# A nanobody against threonylcarbamoyl-AMP synthase

A glutamate on a helix, about a turn away from a leucine and an alanine, is the landmark of this site on threonylcarbamoyl-AMP synthase from *Photobacterium profundum*. The binder is a nanobody of 124 residues. All structures and binding effects here are computed rather than measured, so they may be mistaken.

Target sequence: MDNLQQVVSALQSGEVIAYPTEGVFGVGCDPDNPQAVEKLLALKQRPIEKGLILIAANYQQLQPYIDDAQLSDLQKQKIFSTWPGPVTWVMPVKKDISPLLTGKFTSIAVRVSDHPLVQKLCHQFGKPITSTSANLTGLPPCKTVTEVQNQLGEHLSAILEGETGGRENPTEIRDAFSDTVLRQG

Starting nanobody: QVQLQESGGGLVQPGSSLRLSCAASGFTFNLYAMHWVRQAPGKGPEWVSSIGLTGYTINYATSVKGRFSISRDNPSKTLYLQMNSLRPEDSAVYYCARARKGSTDPSLSAIDYRGQGTQVTVSS

Computed backbone of the complex, before any changes:
Amino acid sequence: MDNLQQVVSALQSGEVIAYPTEGVFGVGCDPDNPQAVEKLLALKQRPIEKGLILIAANYQQLQPYIDDAQLSDLQKQKIFSTWPGPVTWVMPVKKDISPLLTGKFTSIAVRVSDHPLVQKLCHQFGKPITSTSANLTGLPPCKTVTEVQNQLGEHLSAILEGETGGRENPTEIRDAFSDTVLRQG
Amino acid sequence: QVQLQESGGGLVQPGSSLRLSCAASGFTFNLYAMHWVRQAPGKGPEWVSSIGLTGYTINYATSVKGRFSISRDNPSKTLYLQMNSLRPEDSAVYYCARARKGSTDPSLSAIDYRGQGTQVTVSS
């Protein structure tokens, strides 16, 4: 079983995995598996109320989570012009989306990434995955497979091997309604 | 070494309430799902309730749903079971139990360690 296939199998089994992104390695799981999301939150010591980012290969994968009927055609056009790419948008969520993903919000941060390995991973998995930096609380985010293995390996089912995109800064986060920059890129 | 120390049991009348506590040590408490299991005299063990790593995912056996409430406090490494409207058939030794690492299944087969138990007796 090749490395990509091993990582996809782990996601399908409700496991937590690591993968390279634009700047650092991320950790993620199946967003539709509440037990998997709970494992990820516990590993990160991340409060549920903060919500999680979803990363995807295309917007169609995000459509089951996003209530884009609340957005104008102009707002959607602006968002889609940045994707695939290193821009995360906070978008309104559909009713019934788990608070494990949305936290205390009626919105969720999402990104359609142009990173080749994220593209391959999400296409083969057929769904978005959750995204947060690959680090334990208080430690620096991992930038290499070796760093992930050393810091997080005992907590992960699989690691997608590869290199980050080399960005020094995290992705920009913008609000879909106001187009306000919430985090600089 | 894993330790699970239950407390809060006792002899009570039907309709009463009790709160069980379980102090955990020797492992990273917040990385394990936790369970309550009970065993009445002459019977096999019965799964009662489970709680996920963050406290969000909770399950109950049908026999206790609506009367019992499980909770956990990860900073203090403590698991709780609030038992309301107790009945004579709730009489049992109640065990705090830890799931196997990575397991969140709400079943006896998911358990890798249990404590010594605390006796609950519901009698008029």
């Amino acid at each position: 079983m090749d490395n990509l296939q091993q990582v996809v199998s782990a996601l399908q089994s409700g496991e937590v995995i690591a993968y390279p992104t634009e700047g650092v390695f991320g950790v993620g799981c199946d967003p539709d598996n509440p037990q998997a999301v709970e494992k990820l939150l516990a590993l990160k010591q991340r409060p549920i109320e903060k919500g999680l980012i979803l990363i995807a290969a295309n917007y169609q994968q995000l459509q089951p989570y996003i209530d884009d009927a609340q957005l104008s055609d102009l707002q959607k056009q602006k968002i889609f012009s940045t994707w695939p790419g290193p821009v995360t948008w906070v978008m309104p969520v559909k009713k019934d989306i788990s608070p494990l993903l949305t936290g205390k919000f009626t919105s969720i941060a999402v990104r359609v990434s142009d990173h080749p390995l994220v593209q391959k991973l999400c296409h083969q998995f057929g769904k978005p995955i959750t995204s947060t930096s690959a680090n334990l609380t208080g430690l620096p985010p991992c930038k290499t497979v070796t760093e992930v293995q050393n810091q997080l390996g005992e907590h992960l089912s699989a690691i997608l091997e590869g290199e980050t995109g080399g960005r020094e800064n995290p992705t920009e986060i913008r609000d879909a309604f106001s187009d306000t920059v919430l985090r600089q890129g | 070494q894993v330790q699970l120390q239950e407390s809060g049991g006792g002899l009570v009348q039907p309709g009463s309430s009790l709160r069980l506590s379980c102090a955990a040590s020797g492992f990273t408490f917040n990385l394990y799902a936790m369970h309550w299991v009970r065993q009445a005299p002459g019977k096999g063990p019965e799964w009662v309730s489970s709680i996920g790593l963050t406290g969000y995912t909770i399950n109950y056996a049908t026999s206790v749903k609506g009367r019992f409430s499980i909770s956990r406090d990860n900073p203090s490494k403590t698991l709780y079971l609030q038992m309301n409207s107790l009945r004579p058939e709730d009489s049992a030794v109640y065990y705090c139990a830890r799931a196997r690492k990575g397991s969140t299944d709400p079943s006896l087969s998911a358990i890798d360690y249990r404590g010594q138990g605390t006796q609950v007796t519901v009698s008029s």

Numbering runs sequentially along each chain, not by an antibody scheme. Each trial mutates the best nanobody so far, the incumbent, and is compared with it.

## Across the binding loops

Does Gly102His, in CDR3, damage binding? The starting design has no reliable placement on the target, so Gly102 has no contacts to report.

It does; predicted binding suffers. The mutant is not reliably placed either, which leaves the cause unknown.

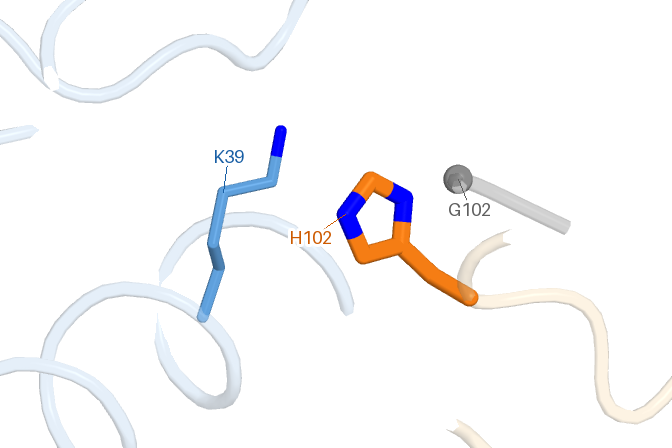
Gly102His near target Lys39, with the old binder laid onto the new pose, the old side chain gray, the new one orange and target residues blue. Throughout, dashed lines are the polar contacts of just the one model drawn; a bond that most other predictions lack is treated as absent in the text.

Compared with the incumbent, does Gly55Asn improve binding? This CDR2 glycine has no established partner.

No, predicted binding declines. The pose stays uncertain, so no contact explains the loss.

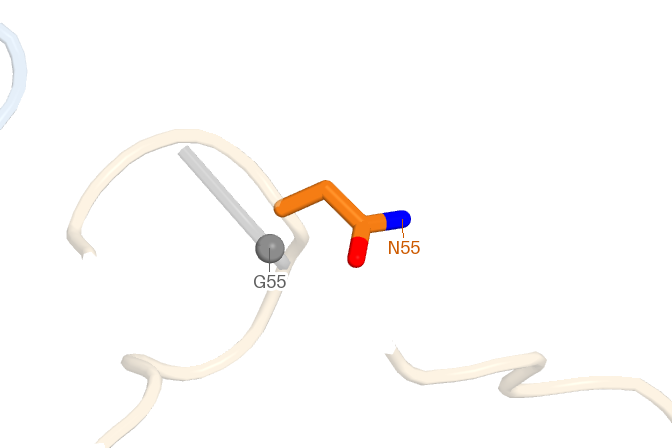
Gly55Asn, with the old binder laid onto the new pose and no target residue near enough to draw.

Is Thr104Glu good or bad for binding? It puts a negative charge at a CDR3 position with no known contacts.

Slightly bad, by prediction. No dependable pose emerges to show what the charge meets.

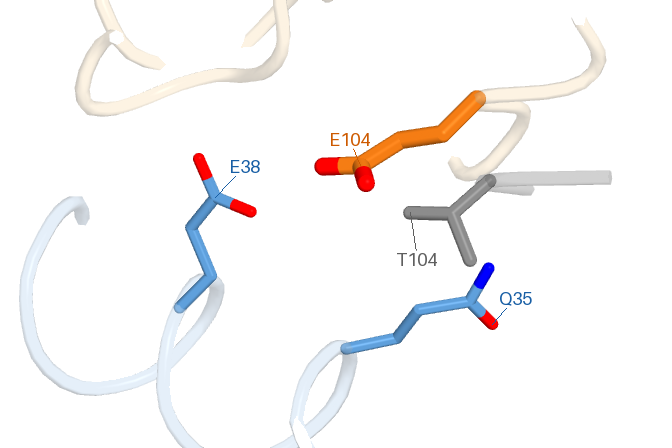
Thr104Glu with target Gln35 and Glu38.

Does binding drop with Leu31Met + Leu53Lys? Neither leucine, in CDR1 and CDR2 respectively, has an assigned partner.

Yes, modelled binding drops. The placement remains doubtful, and neither mutation can be blamed alone.

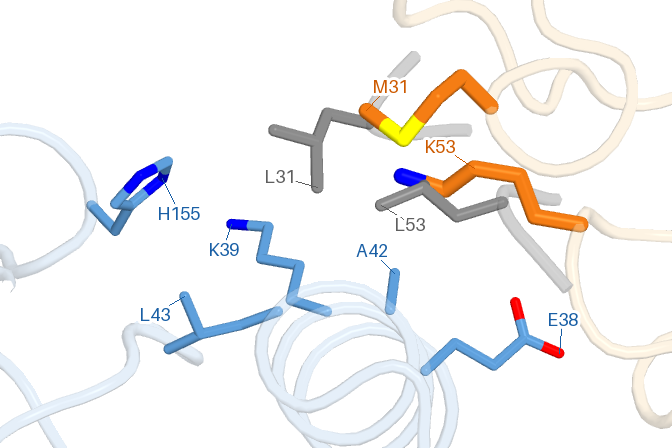
Leu31Met + Leu53Lys with target Glu38, Lys39, Ala42, Leu43 and His155.

Does Leu53Asn, which replaces the same unplaced CDR2 leucine with a polar amide, damage binding?

It does; computed binding suffers. A hydrophobic side chain may be useful here, though there is no trustworthy pose to confirm it.

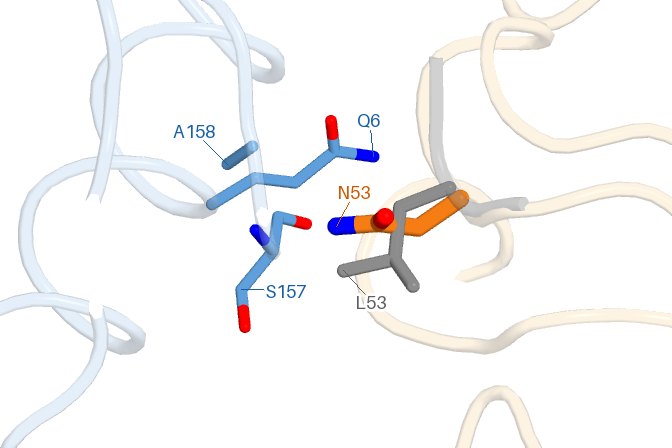
Leu53Asn with target Gln6, Ser157 and Ala158, the old binder laid onto the new pose.

Does Lys101Arg improve on the incumbent? This CDR3 lysine has no defined contacts.

No, predicted binding is on a par, and lysine stays. The pose is still unsettled, but keeping the positive charge may explain why little changes.

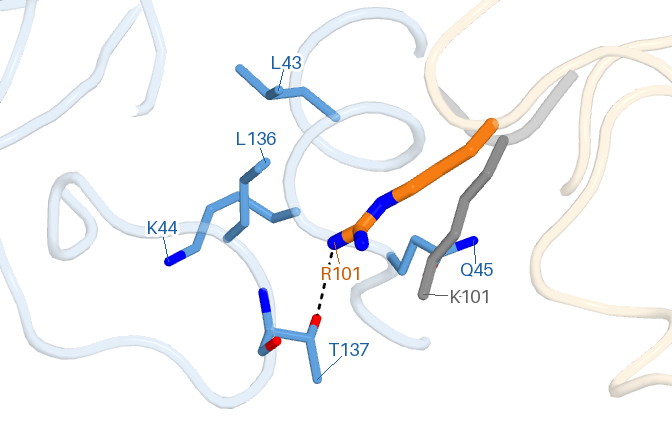
Lys101Arg with target Leu43, Lys44, Gln45, Leu136 and Thr137, the old binder laid onto the new pose.

Is Leu31Asp good or bad for binding? It makes an acid of a CDR1 leucine whose partners are unknown.

Bad, in the prediction. Losing hydrophobic surface is a possible cause, but the pose is too uncertain to say.

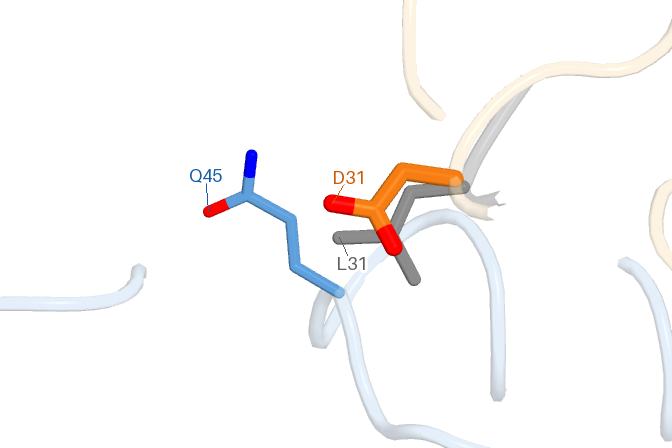
Leu31Asp near target Gln45, the old binder laid onto the new pose.

Does binding drop with Asn30Arg? This CDR1 asparagine has no identifiable contacts.

No, predicted binding climbs sharply, and the mutant becomes the incumbent. The nanobody now takes a defined pose, in which Arg30 hydrogen-bonds to the backbone of target Ala42 and rests against target Gln45. Arginine's length probably lets it reach a backbone carbonyl that asparagine cannot, anchoring the loop.

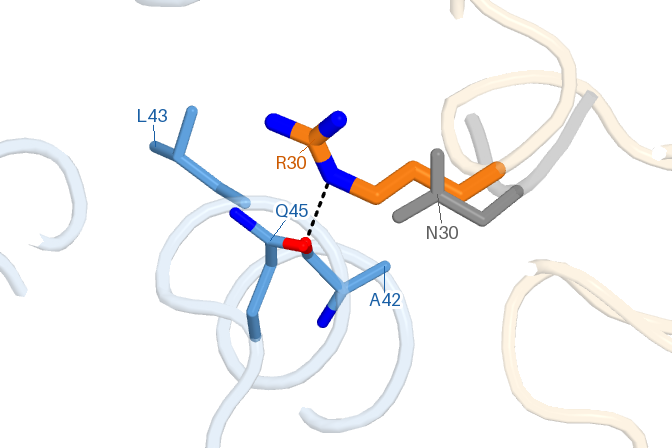
Asn30Arg with target Ala42, Leu43 and Gln45.

## Along the target helix at Glu38 and Lys39

Does Ala33Tyr + Thr54Val damage binding? Ala33, in CDR1, makes no lasting contact. Thr54, in CDR2, hydrogen-bonds to target Glu38 through backbone and side chain, and lies against target Glu38 and Ala42.

It doesn't; predicted binding is stable, and the pair is not kept. Tyr33 only grazes target Gln35 and Glu38. Val54 loses the side-chain bond but adds packing with target Leu41 and Ile48. Elsewhere, binder Tyr56 shifts from target Ile48 to Pro34, binder Thr104 gains a hydrogen bond to target Gln35, and binder Gly102 loses its bond to target Lys39. Gains and losses may cancel.

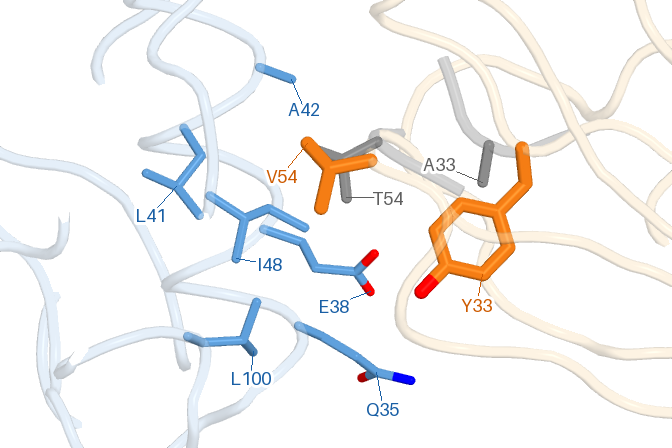
Ala33Tyr + Thr54Val with target Gln35, Glu38, Leu41, Ala42, Ile48 and Leu100.

With Arg30 in the incumbent, does Gly102His improve binding? The backbone of Gly102 hydrogen-bonds to target Lys39.

No, predicted binding declines steeply. His102 loses that bond and merely brushes the lysine, while binder Tyr56 loses its backbone bond and packing with target Glu38. Binder Thr104 trades packing for a hydrogen bond at target Gln35. In this setting, the added bulk seems to unsettle both CDR3 and CDR2.

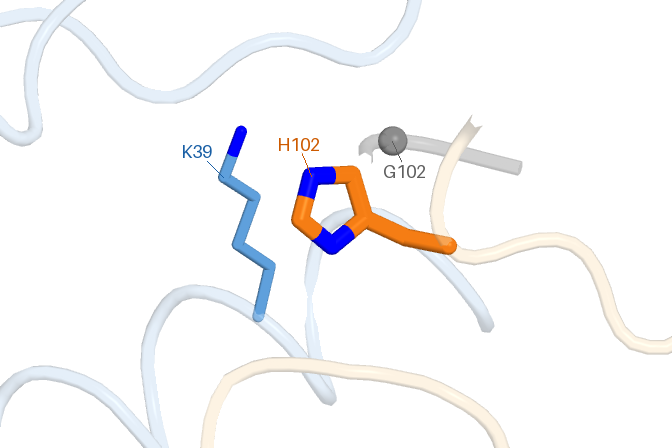
Gly102His near target Lys39, the old binder laid onto the new pose.

Is Thr54Val + Gly102His good or bad for binding? Thr54 bonds to target Glu38 and touches target Ala42, and Gly102 bonds to target Lys39.

Neither, by prediction, so the incumbent stays. Val54 keeps its backbone bond and again reaches target Leu41 and Ile48, while His102 leans on target Gln35. Binder Leu53 gains contact with target Glu38, binder Tyr56 leaves target Ile48, and binder Thr104 makes the same trade as before. Since the histidine alone is so costly, valine appears to compensate for it.

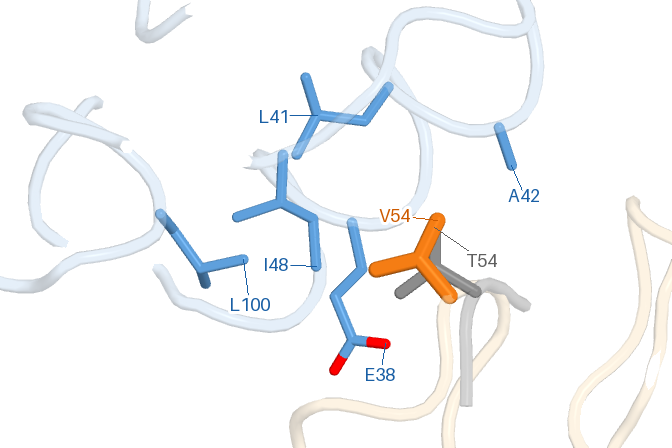
Thr54Val with target Glu38, Leu41, Ala42, Ile48 and Leu100.

Does binding drop with Ala33Gln + Gly102His? Ala33 has no regular partner, and Gly102 has its backbone bond to target Lys39.

No, modelled binding climbs slightly, and both mutations are carried forward. His102 now keeps the backbone bond and also packs against target His155. Gln33 makes no persistent target contact, yet it is the only difference from the costly Gly102His single mutant. It may help position CDR3 indirectly, though the contacts do not show how.

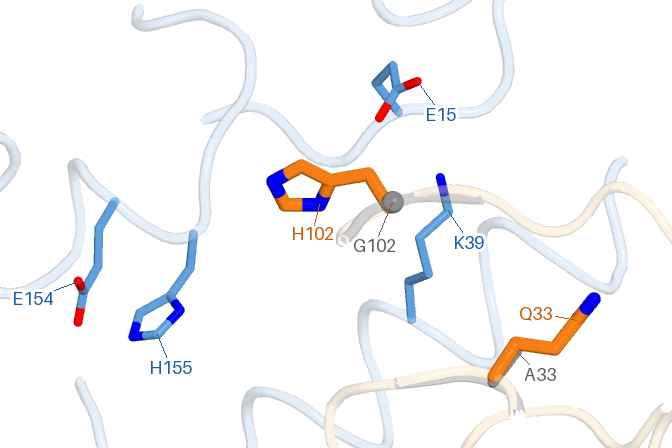
Ala33Gln + Gly102His with target Glu15, Lys39, Glu154 and His155.

## Around the target's Ala42

Does the reversion Arg30Asn damage binding? Arg30 bonds to the backbone of target Ala42 and lies along target Gln45.

It does; predicted binding suffers badly. Asn30 scarcely reaches the alanine, and binder Lys101 loses its hydrogen bond to the backbone of target Glu154. This suggests that arginine steadies the interface beyond its own loop.

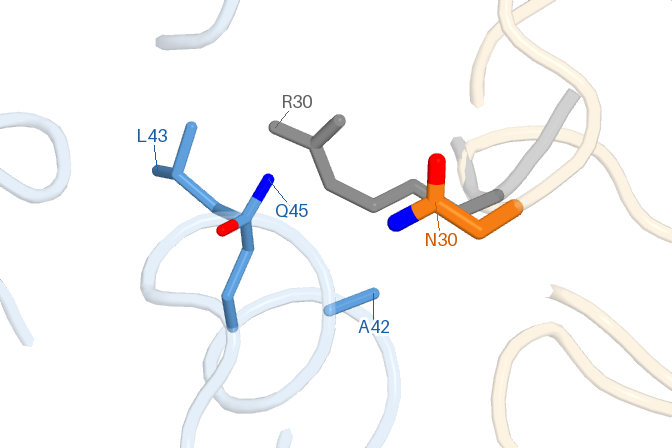
Arg30Asn with target Ala42, Leu43 and Gln45.

Compared with the incumbent, does Leu31Tyr improve binding? Leu31 sits against target Ala42.

No, computed binding declines sharply. Tyr31 meets target His155 instead. Binder His102 loses its contacts with target His155 and Lys39, and binder Lys101 loses its bond to target Glu154, although binder Arg30 gains a hydrogen bond to target Gln45. The larger ring probably crowds CDR3 out of place.

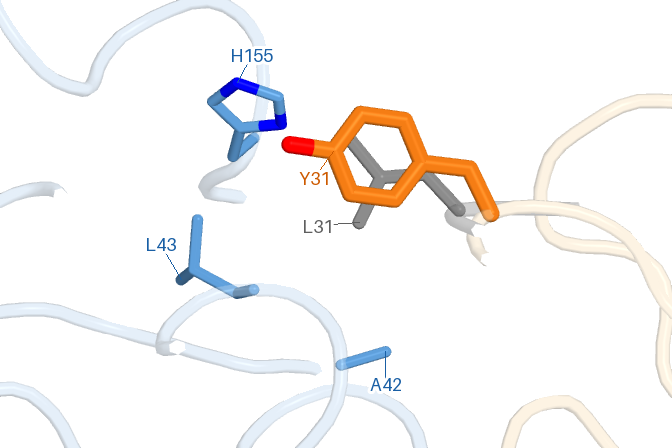
Leu31Tyr with target Ala42, Leu43 and His155.

Is Leu53Ser + His102Asn good or bad for binding? Leu53 covers target Lys39 and Ala42, while His102 bonds to that lysine and touches target His155.

Very bad, by prediction. The nanobody no longer has a reliable pose. Both replacements are smaller, so lost packing is a plausible cause, but their effects cannot be separated.

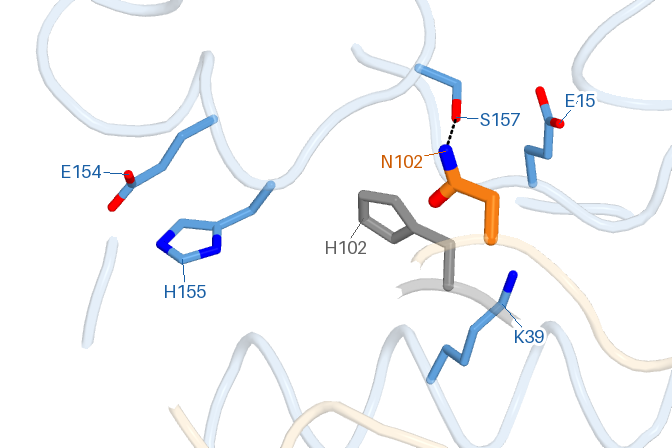
His102Asn with target Glu15, Lys39, Glu154, His155 and Ser157.

Does binding drop with Thr54Val alone? Thr54 rests against target Glu38 and hydrogen-bonds to it through both backbone and hydroxyl.

No, predicted binding climbs, and the mutation is kept. Val54 retains the backbone bond and packing with the glutamate, and adds target Leu41, Ala42 and Ile48. A methyl group in place of the hydroxyl likely suits this hydrophobic patch well enough to outweigh the lost bond. In the earlier pairs, the accompanying mutation may have masked this gain.

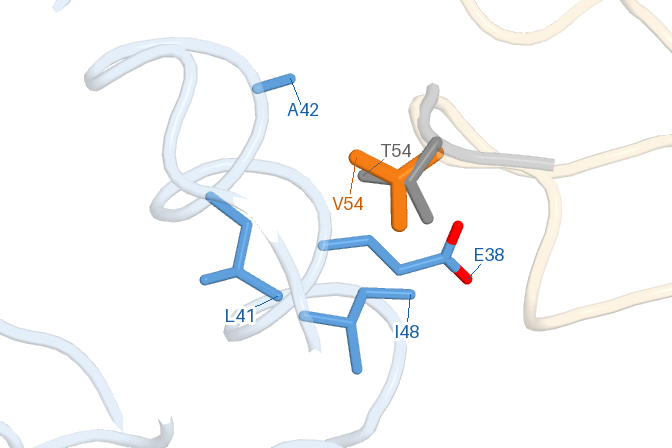
Thr54Val with target Glu38, Leu41, Ala42 and Ile48.

## The whole interface

The best design overall is Asn30Arg + Ala33Gln + Thr54Val + Gly102His. It has a confidently modelled interface and is predicted to bind far better than the start.

Final sequence: QVQLQESGGGLVQPGSSLRLSCAASGFTFRLYQMHWVRQAPGKGPEWVSSIGLVGYTINYATSVKGRFSISRDNPSKTLYLQMNSLRPEDSAVYYCARARKHSTDPSLSAIDYRGQGTQVTVSS

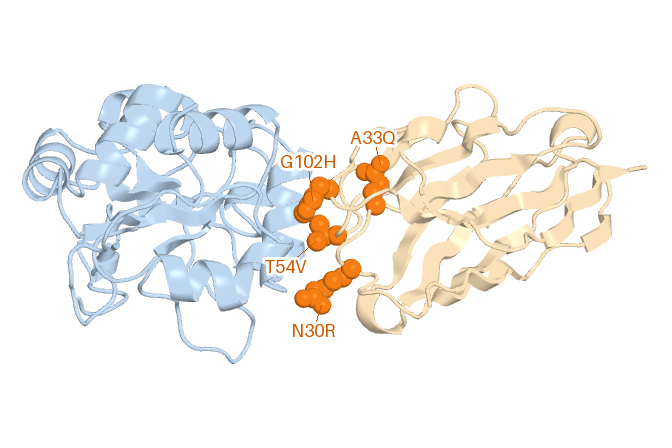
The final complex, with the target pale blue, the binder pale orange and side chains that differ from the start as orange spheres.

What does this target want from a binder?

The predictions favor a CDR2 that cradles target Glu38 with backbone hydrogen bonds from binder residues 53 to 57, helped by the side chain of binder Thr57. Hydrophobic packing surrounds it: binder Val54 meets target Leu41, Ala42 and Ile48, binder Leu53 meets target Lys39 and Ala42, and binder Tyr56 meets target Pro99 and Leu100.

In CDR1, they favor a long hydrogen-bond donor, arginine, at position 30 and leucine at 31, both directed at target Ala42. In CDR3, binder Lys101 reaches the backbone of target Glu154, and binder Thr104 rests on target Gln35. Histidine at binder position 102 spans target Lys39 and His155, but comes out ahead only alongside binder Gln33.

The predictions argue against shortening binder Arg30 to asparagine, crowding position 31 with tyrosine, or adding His102 alone. With less structural support, they also disfavor polar replacements for binder Leu53, aspartate at 31, asparagine at 55 and, slightly, glutamate at 104.